# Nanobody design review: thioredoxin domain-containing protein 17

The starting design is a nanobody (VHH) that lies across strands, helices and a loop of its target, thioredoxin domain-containing protein 17, using all three CDRs and part of its framework. All structures here are modelled, and all binding effects are predicted from them rather than measured.

Target sequence: MSAKQLACEGTEELFALIGENSHASRIFVLFTGQEDPATGKSWCPDCVRADPVIEKCITKMNQDDVFIYCVVGDRPTWKDPLSPFRTDPKLLLKAIPTLVKWNTHERLVEDQCANEELVSMLFEDN

Starting nanobody: QWQLVESGGGLVQAGGSLRLSCTASGFSPSNFRTGWYRQTAGNEREWVAFIRLRSTTLYADSVKGRFTISRDNAKNTVYLQMNSLKPEDTAVYYCAAKRFLPQDFSWGQGTPVTVSS

The predicted pose of the binder on its target:
Amino acid sequence: MSAKQLACEGTEELFALIGENSHASRIFVLFTGQEDPATGKSWCPDCVRADPVIEKCITKMNQDDVFIYCVVGDRPTWKDPLSPFRTDPKLLLKAIPTLVKWNTHERLVEDQCANEELVSMLFEDN
Amino acid sequence: QWQLVESGGGLVQAGGSLRLSCTASGFSPSNFRTGWYRQTAGNEREWVAFIRLRSTTLYADSVKGRFTISRDNAKNTVYLQMNSLKPEDTAVYYCAAKRFLPQDFSWGQGTPVTVSS
Repeated sequence: MSAKQLACEGTEELFALIGENSHASRIFVLFTGQEDPATGKSWCPDCVRADPVIEKCITKMNQDDVFIYCVVGDRPTWKDPLSPFRTDPKLLLKAIPTLVKWNTHERLVEDQCANEELVSMLFEDN
Repeated sequence: QWQLVESGGGLVQAGGSLRLSCTASGFSPSNFRTGWYRQTAGNEREWVAFIRLRSTTLYADSVKGRFTISRDNAKNTVYLQMNSLKPEDTAVYYCAAKRFLPQDFSWGQGTPVTVSS
């Protein structure tokens, strides 16, 4: 069995999913830009580069882990300094993509999310 | 593995209506983003409508006000209600869904729609 994979949009859905899955041994959250339906690709080039690396590495998660794909919005929404993703004390994001191990200080940002070794270490390490 | 199956296409007179269905197996539609695309011979697929995780709907300009995308999670089905059909809506209609991470959309087999004048 592979880890449970979930998706959400916005901070309200994110915190609801985290609360619903508080029994998981580890929770990982990828914060990423919204896709353009015409192309199927995010407006965020760093997110587009990171996605295949993360997909490859996600098989290294444990069956008791949870992975959450969290959309932060389109470019104008994300660039607004009042975005809840930038201002909520539990988040305080400065960049996307950002991959966090929830309730820890471990996170990867931007180009680090496209580094297979770093992503693998994040998923494999306790 | 998850699959998408389209149905509901056919021949219809201009001004008429059709309802396309896209039934998913192996996953829940509430956990994925789904869209409808269409293709005429010799052309690339054209985006028509899209429904996001929070059920926000988006439409191409050419179909706004005429087409409605919706989702029935109990049936694992996404619908495209097409009203006021025009001959230029003639195409093969494809359902596509993106589950989570960076794969291209998963595509159904397509369902042909012909709108006669």

Numbering is sequential along each chain and follows no antibody scheme. The binder's Y37, W47, F50 and L58 gather around target loop residue P37. Binder R33 and K98 form salt bridges with target E35, and binder R54 forms one with target E13. In CDR3, F100 lies along the target's Q5–A7 strand, while L101 reaches target I54, F67 and Y69.

## 1. R52G, L58D and L101I

Initially, R52 touches target E9 and hydrogen-bonds to Q34, L58 rests on target P37, and L101 sits between helix and strand.

The candidate is predicted to bind worse, so the start remains the working design. No reliable pose emerges to explain the loss.

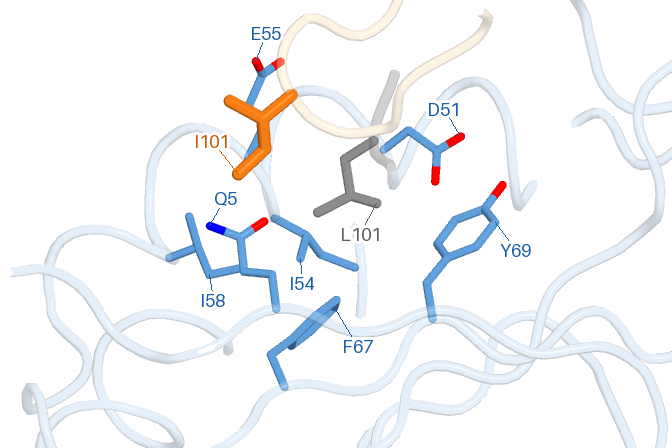
L101I is laid onto the earlier pose near target I54, F67 and Y69, with the old side chain gray, the new one orange and target residues blue. Only one of the repeated predictions is pictured each time, with dashes for its possible hydrogen bonds; the text follows the consensus of the predictions, so the two can differ.

## 2. N31Y and R33S

In CDR1, N31 grazes target A7 and R33 pairs with target E35.

Predicted binding is better, and this becomes the working design. Y31 finds no steady partner and S33 only brushes E35, but binder R52 takes over the salt bridge. Binder F50 also gains contact with E35, and F100 with target Y69. The benefit may come from this rearrangement, though neither mutation is tested alone.

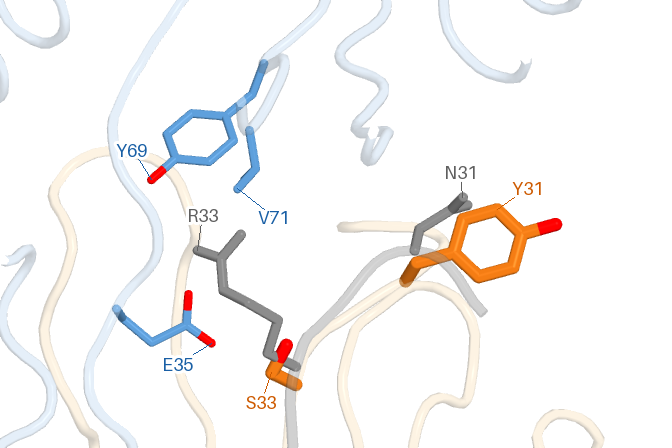
R33S and N31Y are shown with target E35, Y69 and V71.

## 3. R52Y and F105L

R52 now touches target Q34 and pairs with E35, while F105 lies against target G40.

This pair is predicted to bind worse and is dropped. The pose is uncertain, so disrupted contact with the target loop is only a possible explanation.

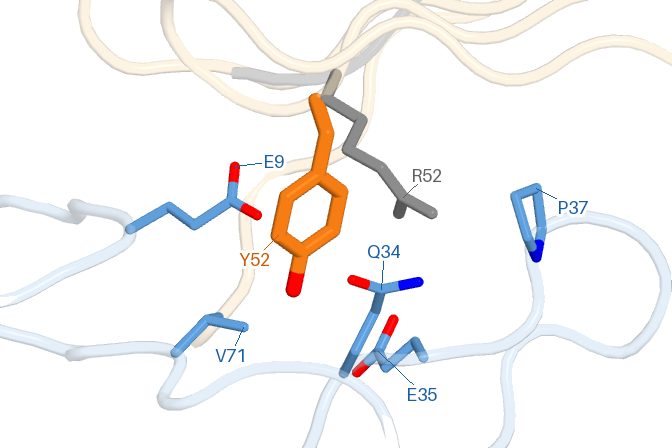
R52Y appears with target E9, Q34, E35 and P37.

## 4. R54D and R99H

Both arginines make salt bridges, R54 with target E13 and R99 with target E55.

The candidate is predicted to bind about as well and is not adopted. D54 sits near the like-charged target E9, and H99 has no stable contact. Binder L53 regains target C8 and binder K98 its bond to the G40 backbone, which may compensate. Neither salt bridge appears essential.

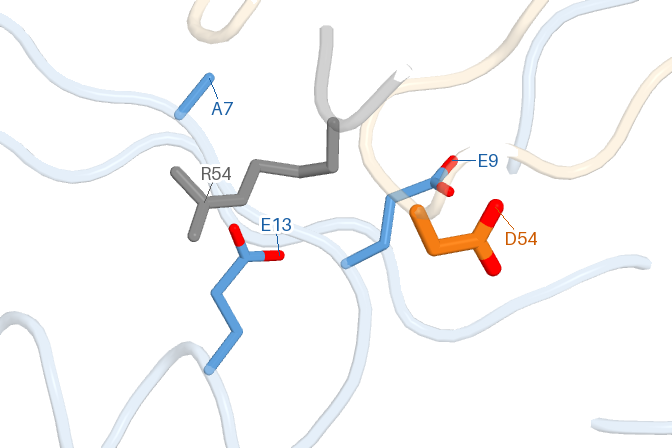
R54D is shown with target A7, E9 and E13.

## 5. R52G, L101V and F105M

R52 and F105 engage the target loop at Q34, E35 and G40, and L101 nestles against target D51, I54 and F67.

Binding is predicted to be far worse, and the working design stands. All three side chains shrink, which could loosen both loop and helix contacts, but the pose is too uncertain to confirm this.

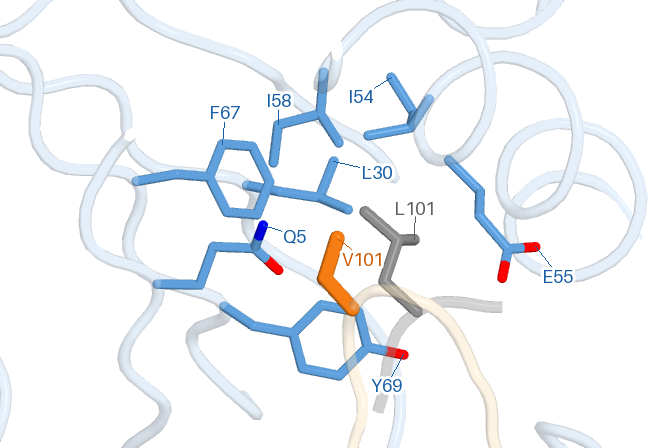
L101V is drawn with target L30, I54, I58, F67 and Y69.

## 6. P102N and Q103Y

P102 rests against target E55, and Q103 hydrogen-bonds to target Y69.

Predicted binding is essentially unchanged, so neither mutation is kept. N102 hydrogen-bonds to E55, and Y103 reaches target K41 and V48 while bonding to D51. Losses elsewhere, including binder W47's contact with target A38, may cancel these gains.

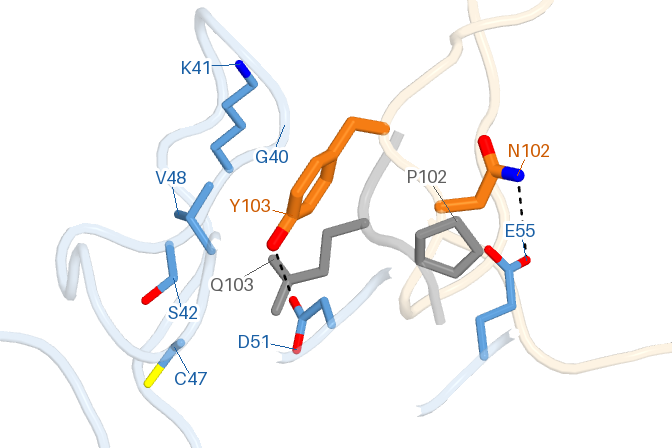
Q103Y and P102N appear with target K41, V48, D51 and E55.

## 7. S55G, L58E and P102S

S55 has no steady partner, L58 touches target P37, and P102 touches target E55.

This candidate is predicted to bind far better and becomes the working design. E58 hydrogen-bonds to target Q34, whose amide suits a carboxylate partner. G55 makes no steady contact, and S102 only skims E55. Nearby, binder R99 gains a hydrogen bond to target Q5, and the Q103 backbone gains one to target K41. The new bonds, perhaps helped by removing proline's backbone constraint, plausibly explain the gain, but the credit cannot be divided.

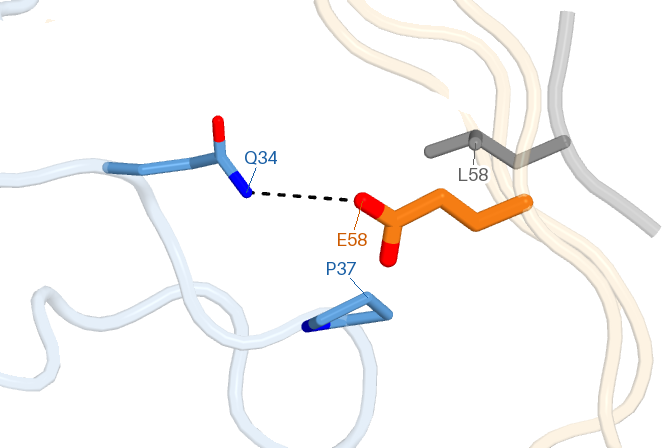
L58E is shown with target Q34 and P37.

## 8. R99L and S102D

R99 hydrogen-bonds to target Q5, and S102 lies at the edge of target E55.

The pair is set aside because it is predicted to bind worse. L99 loses the Q5 bond, binder Y31 loses its own to the Q5 backbone, and D102 brings negative charge close to E55. Both repulsion and lost bonding probably contribute.

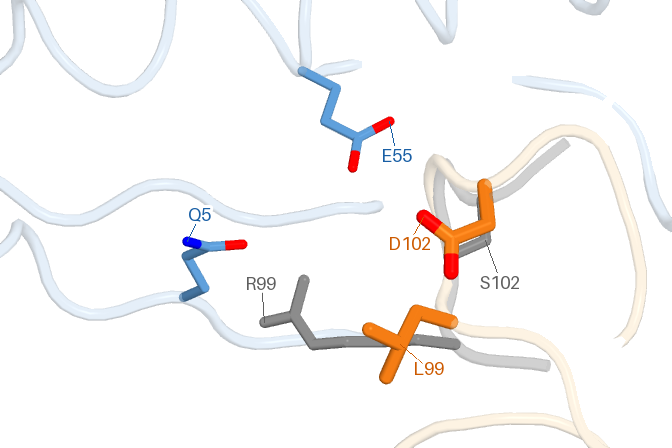
S102D and R99L are drawn with target Q5 and E55.

## 9. R54A, R99E and Q103H

R54 touches target C8 and E9 and pairs with E13. R99 bonds to target Q5, while Q103 contacts target K41 and P52.

The prediction is for worse binding, so none is retained. A54 keeps the packing without the salt bridge, and E99 approaches the like-charged target E55. H103 touches target K41 and V48 and bonds to D51, but the less favorable charge pairing may outweigh this.

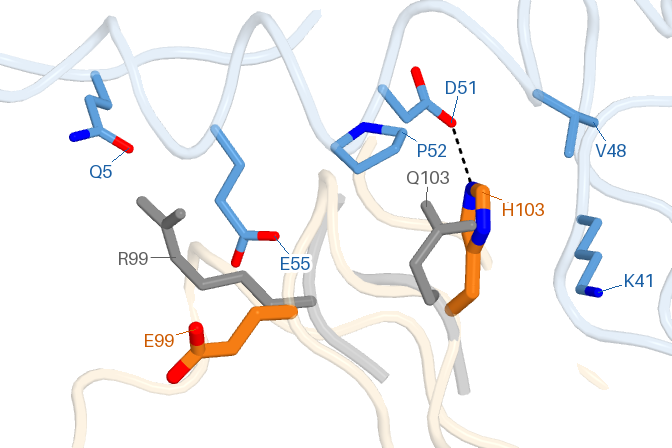
Q103H and R99E appear with target Q5, K41, V48, D51 and E55.

## 10. Y31Q, F100L and Q103W

Y31 bonds to the target's Q5 backbone, F100 spans target Q5, L6, A7, F67 and Y69, and Q103 meets target K41 and P52.

Predicted to bind far worse, the candidate is discarded. Q31 preserves the backbone bond, but L100 reaches only A7 and Y69, and W103 trades the K41 bond for one to the target's V48 backbone. Binder R99 also releases Q5. Uncompensated loss of strand contact is one plausible cause.

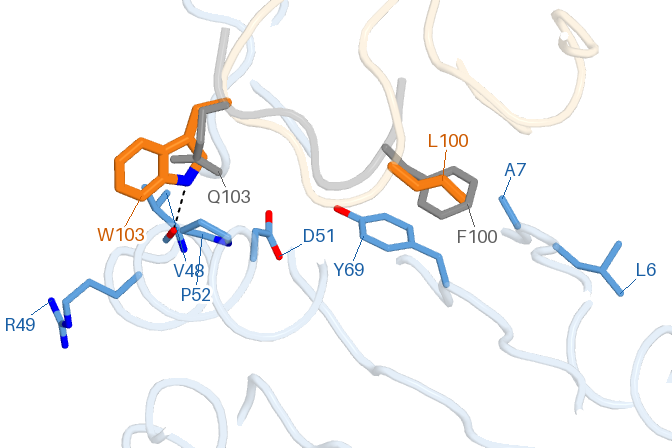
Q103W and F100L are shown with target A7, V48, P52 and Y69.

## 11. S33R, E58L and F100Y

S33 and E58 hydrogen-bond to target E35 and Q34 respectively, and F100 covers the strands.

This combination is predicted to bind far worse and is not kept. R33 restores its original salt bridge, but L58 cannot bond to Q34 and scarcely reaches target P37. Y100 touches only target A7 and Y69, suggesting that its hydroxyl fits poorly. The two reversions may matter as much.

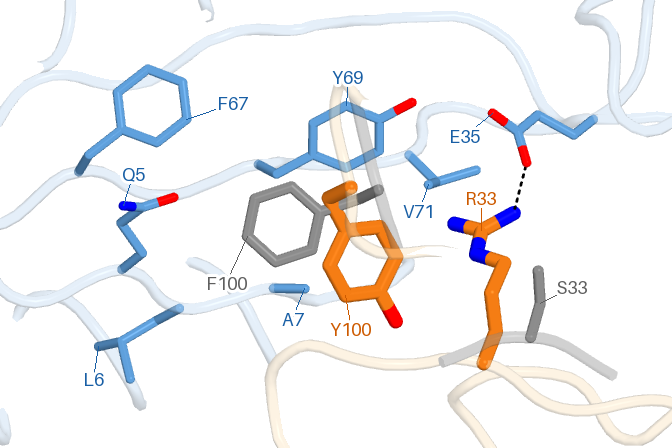
F100Y and S33R are drawn with target A7, E35, F67 and Y69.

## 12. Y31I, F50L and F100W

Y31 contacts target Q5, F50 rests on target P37, and F100 reaches from target Q5 across to F67 and Y69.

Worse binding is predicted, leaving the working design unchanged. I31 disengages, while L50 still meets P37. W100 retains most strand contacts and bonds to Q5, but misses F67. Lost hydrogen bonds from binder positions 31, 33 and 99 may account for the decline.

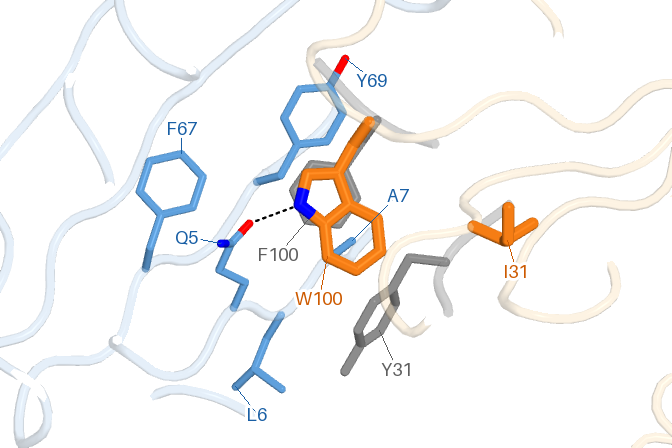
F100W and Y31I appear with target Q5, L6, A7, F67 and Y69.

## 13. F100P and Q103H

F100 lies broadly over the strands, while Q103 touches target P52 and bonds through its backbone to target K41.

The candidate is predicted to bind about equally well and is not carried forward. P100 touches only target Y69, while H103 contacts target K41 and V48 and bonds to D51. Histidine may offset the lost packing, or proline may favor a useful loop shape. Either way, an aromatic at binder position 100 is not always required.

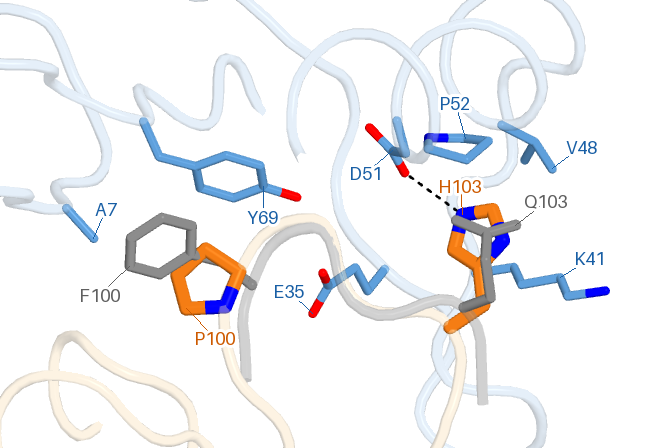
Q103H and F100P are shown with target K41, V48, D51 and Y69.

## 14. R99L and F100K

R99 bonds to target Q5, beside the largely nonpolar patch under F100.

Predicted binding is far worse, and both mutations are dropped. K100 forms a salt bridge with target E35 but keeps only Y69 from that patch. L99 has no steady partner, and binder Y31 loses its backbone bond to Q5. The added charge pair seems a poor exchange for these strand contacts.

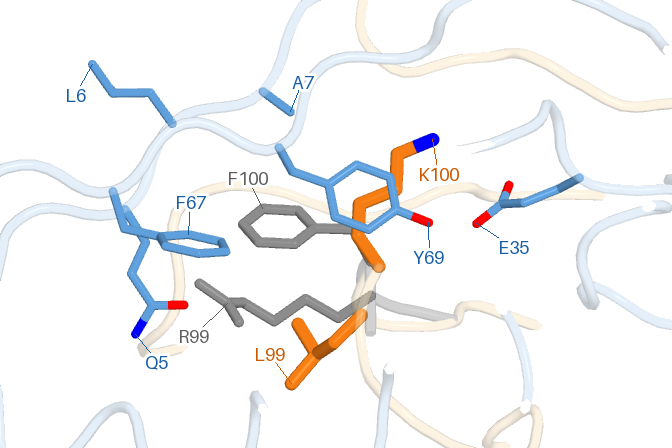
F100K and R99L are drawn with target Q5, E35, F67 and Y69.

## 15. E58S, S102Y and Q103E

E58 bonds to target Q34, S102 brushes target E55, and Q103 contacts target K41 and P52.

The resulting design is predicted to bind far worse and is set aside. Y102 bonds to E55 and E103 pairs with K41, yet S58 loses Q34 and binder K98 loses its salt bridge to target E35. Those loop interactions may be worth more than the new ones.

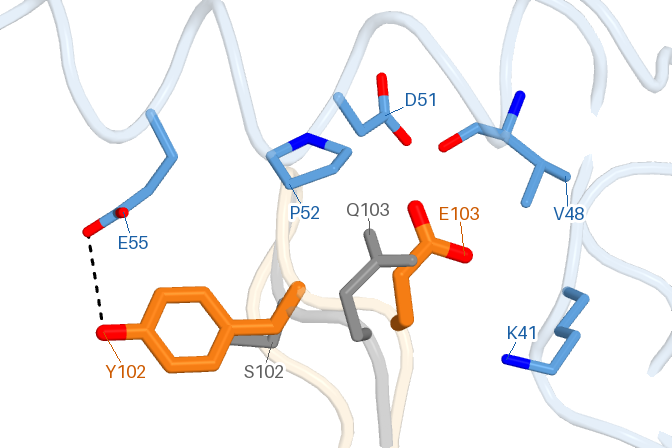
Q103E and S102Y appear with target K41, V48, D51 and E55.

## 16. Y31T and R52N

Both residues hydrogen-bond to the target backbone, Y31 at Q5 and R52 at E35. R52 also lies against target Q34.

With these mutations the nanobody is predicted to bind worse, so neither stays. T31 has no stable contact, and N52 only grazes target E9 and E35. The shorter side chains probably cannot reach their former partners.

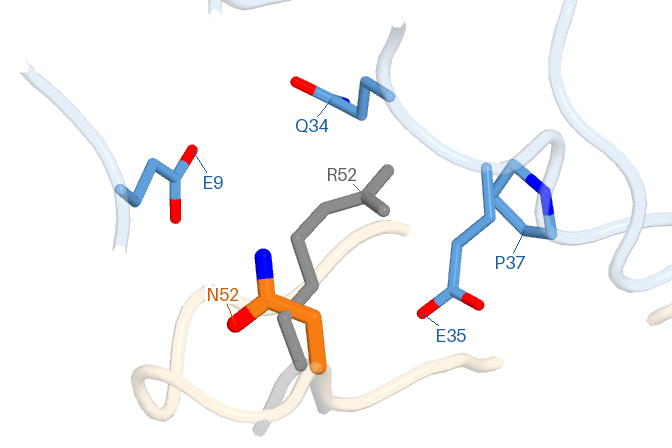
R52N is shown with target E9, Q34, E35 and P37.

## 17. Q103Y and F105S

Q103 meets target K41 and P52, and F105 covers target T39 and G40.

Far worse binding is predicted, and the pair is rejected. Y103 keeps P52 without the K41 bond, S105 leaves the loop, and binder Y31 loses its bond to target Q5. Since Q103Y was tolerated in candidate 6, losing the F105 ring is the likelier cause, although the backgrounds differ.

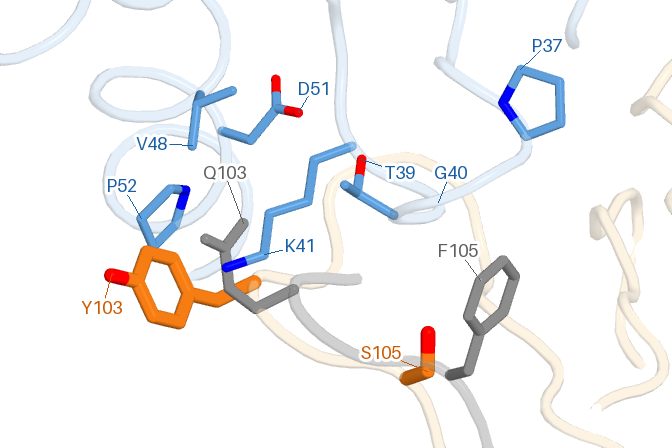
Q103Y and F105S are drawn with target T39, G40, K41 and P52.

## The final design and what the target wants

Candidate 7 is the best overall. It carries N31Y, R33S, S55G, L58E and P102S, has a confidently modelled interface, and is predicted to bind far better than the start.

Final nanobody: QWQLVESGGGLVQAGGSLRLSCTASGFSPSYFSTGWYRQTAGNEREWVAFIRLRGTTEYADSVKGRFTISRDNAKNTVYLQMNSLKPEDTAVYYCAAKRFLSQDFSWGQGTPVTVSS

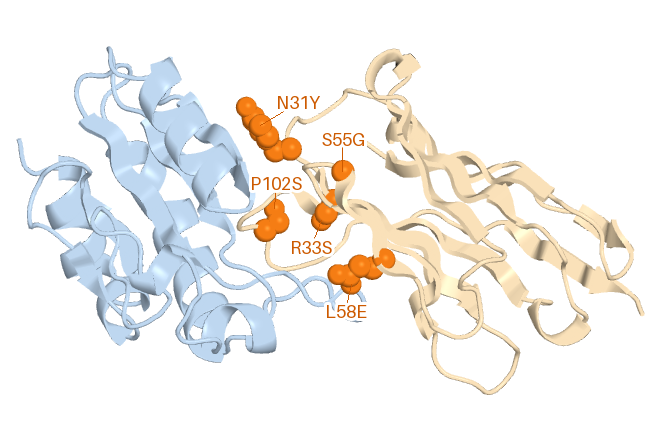
The final complex shows the target in pale blue and the binder in pale orange, with side chains that differ from the start as orange spheres.

Because mutations always came in groups, preferences at single positions are inferences. At the target's Q34–K41 loop, the predictions favor aromatics backed by polar partners. Binder Y37, W47 and F50 surround target P37, and binder F105 covers target T39 and G40. Binder E58 bonds to target Q34, binder S33, R52 and K98 engage target E35, and binder D104 pairs with target K41.

On the strands and adjoining helix, the predictions favor nonpolar packing from binder F100 and L101, with Y31 and R99 hydrogen-bonding to target Q5. Among replacements for F100, only proline, paired with H103, holds predicted binding level. A small, neutral serine suits binder position 102.

The predictions argue against acidic residues at binder positions 99 and 102, close to target E55, against replacing R52 or F105, and against gaining a salt bridge at the expense of existing packing and hydrogen bonds.